# Substitutions in a minibinder against E. coli CheW

Target, the chemotaxis protein CheW from Escherichia coli: MTGMTNVTKLASEPSGQEFLVFTLGDEEYGIDILKVQEIRGYDQVTRIANTPAFIKGVTNLRGVIVPIVDLRIKFSQVDVDYNDNTVVIVLNLGQRVVGIVVDGVSDVLSLTAEQIRPAPEFAVTLSTEYLTGLGALGDRMLILVNIEKLLNSEEMALLDSAASEVA

Starting design, a 78-residue minibinder: GRPPFIRIFIMKKKAIKVPEIEDLSELKKYVKNFEKIVFIFEDENGKPGRLRLENEKNYSEKEVIEIVEKAFKKFLKQ

Folding the sequences together gives this model.
């Protein structure tokens, strides 16, 4: 098929909800792209004593102290590699900026409401209270996460303390 | 209270880049041979907007800049 230019596809109008797709192990996860501030490679962080292992520490991002959470550890993955593919997704959650460490980013997708289904509780490792649902697009299944709710949970309250201790 | 801005997600060769640019003319460095670009607009009140380009049309660098400038100006006047 010649690469026929699709001039009829004007992307100036919303067609659904946009997601940034990232990977943890063999699974694809989607988060609301409106929360994403930037994507960068993993770099060293300043560790904070007496925090759970999934709180890696903080980094200074252009004068702002940003806590760094490793979602691979949070989701109970056993072997966590930090390599050239490891990515930090920097999220702006209004009053907070938080970085999350993931295995990589793979796509930017638009999903309609019909492509989002409720998740059965046993189908994912993450508690369903933090899920928006499962996104189905062709053969792909995405675990859609309400990242703001996840990062504002009781377990994550230490993020604010970690950021203030370094400031 | 903060200035309006555009955040840019460029998919190219299965990598996603989020360039930090201050001027749309800098886009020409990033838009060569893109597969997909999503522009996230935000006005001074934090209201979002978006523009998606999929490169089935094989846009030139000038066309991308013109499209996003027009879209962003329209977004800010709504």
């Amino acid at each position: 098929m010649t690469g026929m230019t699709n001039v009829t596809k004007l992307a100036s109008e919303p067609s659904g909800q946009e997601f940034l797709v990232f990977t943890l192990g063999d699974e694809e996860y989607g988060i609301d792209i409106l929360k994403v501030q930037e994507i960068r490679g993993y770099d060293q962080v300043t560790r904070i004593a007496n925090t759970p292992a999934f709180i890696k520490g903080v980094t200074n991002l252009r004068g702002v102290i940003v806590p760094i959470v490793d979602l691979r550890i949070k989701f109970s993955q056993v072997d966590v590699d930090y390599n050239d593919n490891t990515v930090v997704i920097v999220l702006n959650l209004g009053q907070r900026v938080v970085g999350i460490v993931v295995d990589g980013v793979s796509d930017v997708l638009s999903l309609t409401a019909e492509q989002i289904r409720p998740a059965p509780e046993f189908a994912v490792t993450l508690s369903t209270e933090y899920l928006t649902g499962l996104g189905a697009l062709g053969d792909r299944m995405l675990i859609l996460v309400n990242i703001e709710k996840l990062l504002n949970s009781e377990e994550m309250a230490l993020l604010d303390s970690a950021a203030s201790e370094v400031a | 209270g903060r200035p309006p801005f555009i955040r840019i997600f460029i998919m190219k060769k299965k990598a996603i880049k989020v360039p930090e640019i201050e001027d749309l003319s800098e886009l020409k460095k990033y838009v060569k041979n893109f597969e997909k670009i999503v522009f996230i607009f935000e006005d001074e009140n934090g209201k979002p907007g978006r523009l998606r380009l999929e490169n089935e049309k094989n846009y030139s660098e000038k066309e991308v800049i013109e499209i996003v400038e027009k879209a962003f100006k329209k977004f800010l006047k709504q």

The site lay mainly along target strands and a helical stretch containing I33 and L34. Binder F9, I16, V18, V38, I40 and P48 covered a largely hydrophobic surface that included target I33, L34, V36, I39, V105 and V108. Binder K36, R52 and E20 formed salt bridges with target D107, E18 and R62, respectively. All structures and outcomes here are model predictions, untested by experiment.

## Trial 1: E54D and E56K

In simulations of the complex, the E54D/E56K variant bound about as favorably as the starting design, which remained the running best. Neither binder position held a steady target contact before or after. The pose shifted, adding a salt bridge from binder D43 to target K9 but losing the hydrogen bond from binder K36 to the target V108 backbone. Such exchanges may have cancelled out.

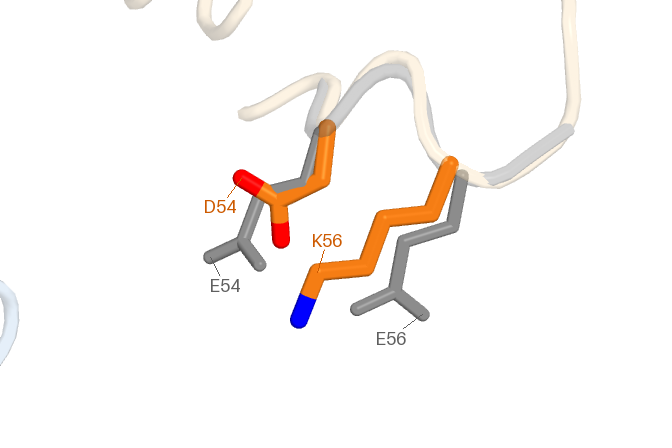
E54D and E56K, with the old binder laid onto the new pose, old side chains gray and new ones orange; target residues, blue in close-ups, are too distant to appear. These views use one predicted model apiece and draw its polar contacts as dashes; the text follows the consensus of the predictions, so the two can differ.

## Trial 2: K13G, K14G and R50K

The binder bearing K13G, K14G and R50K was predicted to engage CheW slightly less tightly than the running best. On binder strand 4, K50 gave up arginine's hydrogen bond to the target G16 backbone for a salt bridge with target E18 and a hydrogen bond to S110. The replaced loop lysines had made little or no contact, though adjacent glycines may have loosened their loop. The set was dropped.

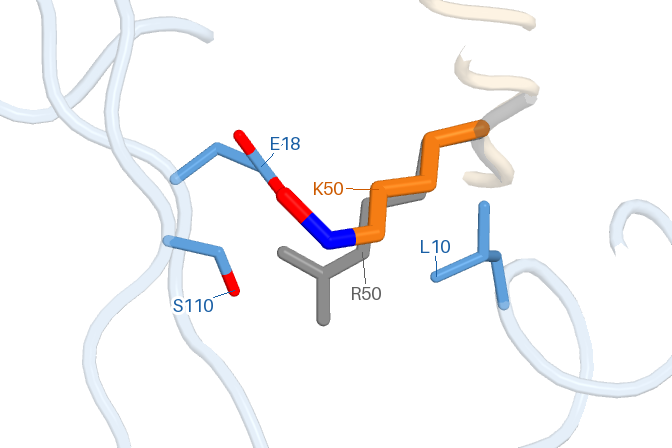
R50K with target L10, E18 and S110, the old binder overlaid on the new pose.

## Trial 3: I16N, R52V and E56G

Following I16N, R52V and E56G, CheW was expected to be bound far worse than by the running best. No reliable pose emerged. Binder I16 had rested against target I39, V105, D107 and V108, a mostly nonpolar patch ill suited to asparagine, and valine could not replace the salt bridge from binder R52 to target E18. Either loss could have contributed.

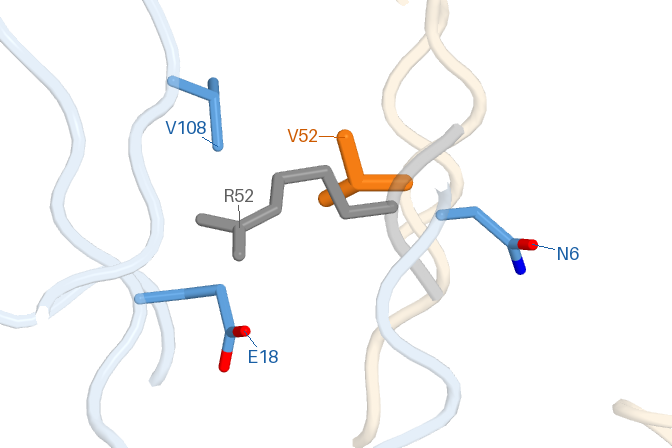
R52V with target N6, E18 and V108, the old binder overlaid on the new pose.

## Trial 4: K36H, L51R and K57N

In silico, K36H, L51R and K57N lowered affinity relative to the running best, and the binder's placement became uncertain. On strand 3, binder K36 had paired with target D107 and hydrogen-bonded to the V108 backbone. Histidine, shorter and mostly neutral, would probably do both poorly. Binder L51 and K57 had made little or no contact, but their substitutions could not be cleared of blame.

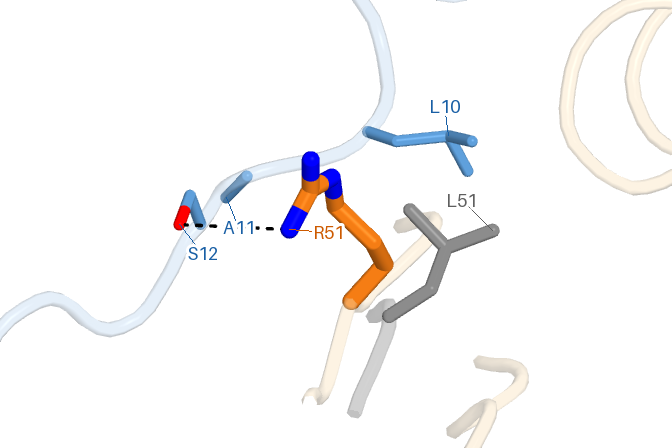
L51R with target L10, A11 and S12.

## Trial 5: R50D and K57T

The R50D/K57T variant bound far less favorably in simulations than the running best, and gave no dependable pose. Binder R50 had lain against target E18 and hydrogen-bonded to the G16 backbone, whereas binder K57 only grazed target N6. Aspartate plausibly removed that bond and repelled the target glutamate.

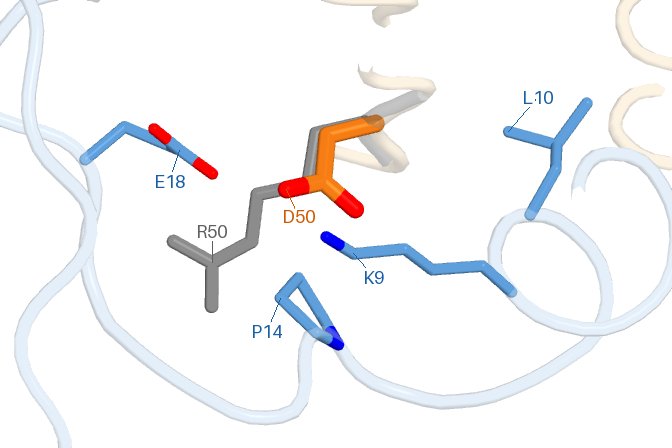
R50D with target K9, L10, P14 and E18, the old binder overlaid on the new pose.

## Trial 6: K28E, R50K and I65L

With K28E, R50K and I65L, the modelled binder engaged CheW more tightly than the running best, and replaced it. Binder K50 kept the hydrogen bond to the target G16 backbone and added a salt bridge with E18. In the shifted pose, binder R52 also reached target S110. The helical binder positions 28 and 65 made no steady contact. Keeping the backbone bond may explain the contrast with trial 2, although the accompanying substitutions also differed.

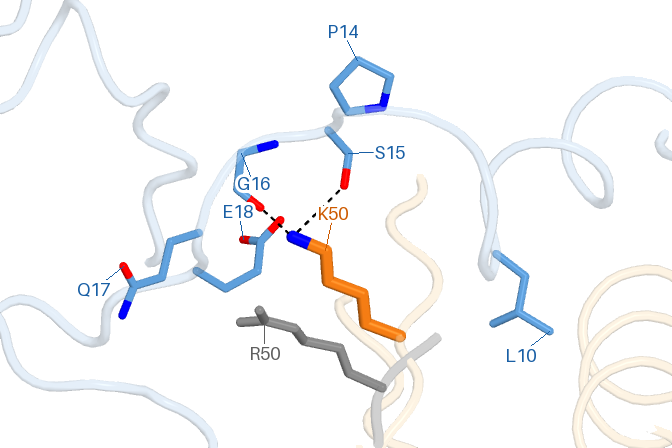
R50K with target L10, P14, S15, G16, Q17 and E18.

## Trial 7: E20V, K50A and A71I

After E20V, K50A and A71I, predicted binding was worse than for the running best. Binder V20, in a loop, lost the salt bridge to target R62. Binder A50 still touched target E18 but had neither the salt bridge nor the backbone hydrogen bond. New packing, including binder I71 against target V7, apparently did not compensate.

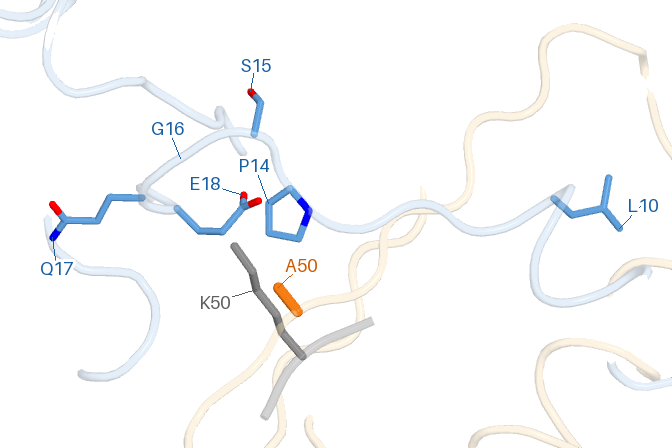
K50A with target L10, P14, S15, G16, Q17 and E18.

## Trial 8: I40T, L65E and K70E

In silico, I40T, L65E and K70E probably lowered affinity, so the running best stood. On strand 3, binder I40 had covered target I33 and L34, but the smaller, more polar threonine reached only L34. Binder E70 gained contacts with target M4 and V7, while binder E65 made no steady contact. Thinner hydrophobic coverage was one possible cost.

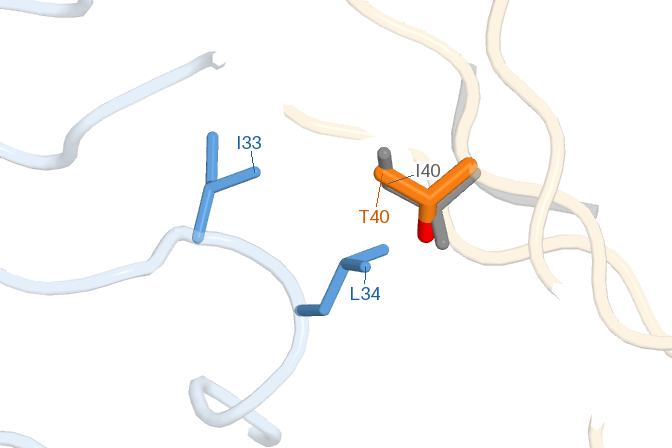
I40T with target I33 and L34.

## Trial 9: M11H, L51W and I67H

In simulations, the M11H/L51W/I67H variant bound far less favorably than the running best and could not be placed with confidence. Binder M11 on strand 1 had leaned on target D107, binder L51 had brushed target N6, and binder I67 had no steady partner. Rigid rings may have disturbed the interface or the binder's own fold.

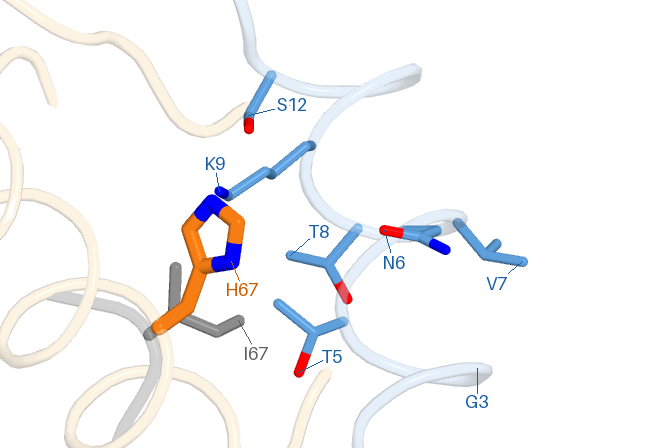
I67H with target G3, T5, N6, V7, T8, K9 and S12.

## Trial 10: R2K, K13G and F72W

The binder carrying R2K, K13G and F72W was computed to engage CheW more tightly than the running best, and all three were carried forward. None of these positions, in loops and helix 2, touched the target steadily before or after. The pose moved and shed some contacts, including the salt bridge from binder E20 to target R62. The contacts did not explain the gain.

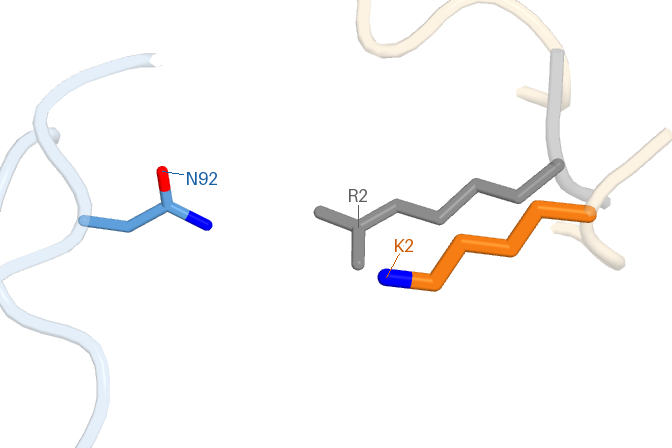
R2K with target N92.

## Trial 11: F5Y and K74E

Following F5Y and K74E, CheW was predicted to be bound far worse than by the running best. Neither binder F5 on strand 1 nor K74 on helix 2 had held a steady target contact, and the variant had no trustworthy pose, so the cause remained unclear.

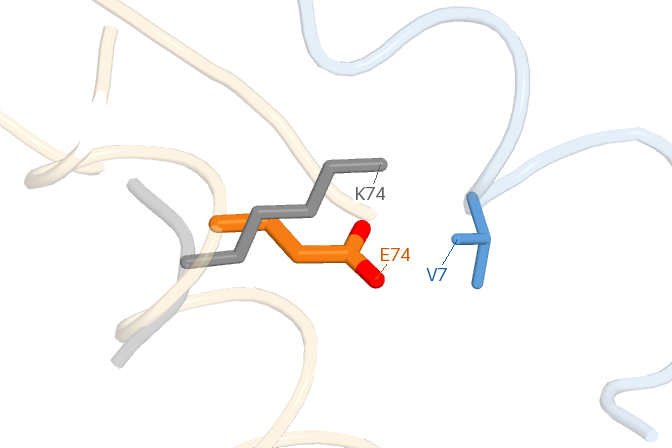
K74E with target V7, the old binder overlaid on the new pose.

## Trial 12: P3K and E35D

P3K and E35D took computed affinity far below that of the running best. Neither position contacted the target steadily, but the pose shifted. Binder R7 and K36 lost hydrogen bonds to the backbone of target Q37 and V108, respectively, binder I40 left target L34, and binder E20 approached the like-charged target E38. The effect was presumably indirect.

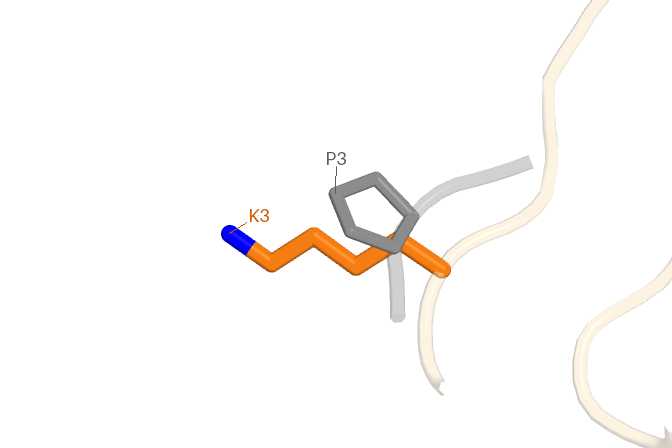
P3K, the old binder overlaid on the new pose, with no target residue near enough to draw.

## Trial 13: R7S, R52M and Y59P

In the simulated complex, the R7S/R52M/Y59P variant bound far less favorably than the running best, with no reliable placement. Binder R7 had hydrogen-bonded to the backbone of target V36 and Q37, and binder R52 had engaged target E18 and the V108 backbone. Serine lacks arginine's reach, and methionine its charge and hydrogen-bond donors. Binder Y59 had also rested on target K9, so any of the three might have mattered.

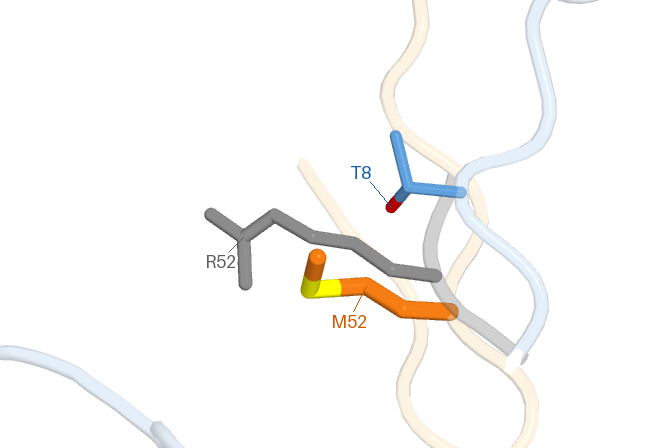
R52M with target T8, the old binder overlaid on the new pose.

## Trial 14: E35D and P48H

The binder bearing E35D and P48H was predicted to engage CheW far more tightly than the running best, and took its place. On strand 4, binder H48 lay against target L34 as proline had, while binder D35 made no steady contact. Binder I16, V38 and I40 gained packing against target I39, E18 and I33, respectively, although binder K36 lost its backbone hydrogen bond. E35D had also appeared in trial 12, which suggested a role for H48, but neither substitution was tested alone.

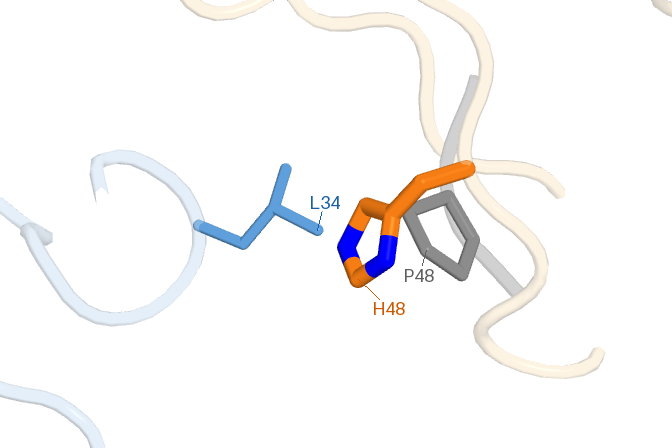
P48H with target L34.

## The overall best design

The best design carried R2K, K13G, K28E, E35D, P48H, R50K, I65L and F72W. It had a confidently modelled interface and was predicted to bind far better than the start.

Final sequence: GKPPFIRIFIMKGKAIKVPEIEDLSELEKYVKNFDKIVFIFEDENGKHGKLRLENEKNYSEKEVLEIVEKAWKKFLKQ

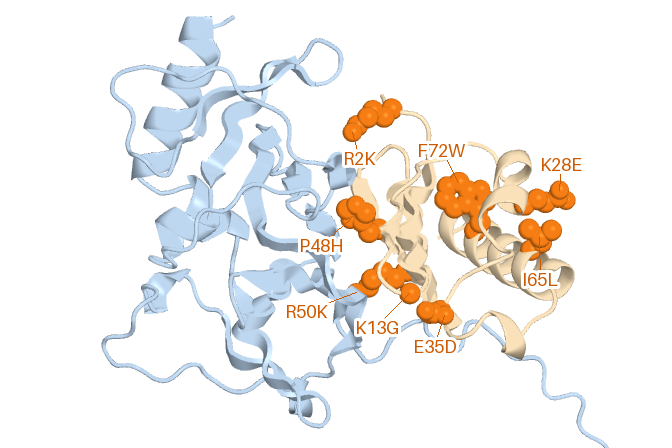
The whole final complex, with the target pale blue, the binder pale orange and side chains that differ from the start as orange spheres.

## What CheW wants from a binder

The predictions favored a nonpolar face, built from binder F9, M11, I16, V18, V38 and I40, over target I33, L34, V36, I39, V105 and V108, with binder H48 also against target L34. Long basic side chains completed the interface: binder R7 for the target V36 and Q37 backbone, K36 for target D107, and R52 for target E18 and the V108 backbone. Lysine or arginine also appeared preferable at binder position 50, although K50 held no steady contact in the final model.

The predictions disfavored sets that put polar residues at binder positions 16 or 40, removed the basic side chains at 7, 36 or 52, or placed aspartate or alanine at 50. Because substitutions came in groups, these preferences remain inferences. Changes at positions with no steady contact also moved predicted binding in both directions, so they should not be assumed neutral.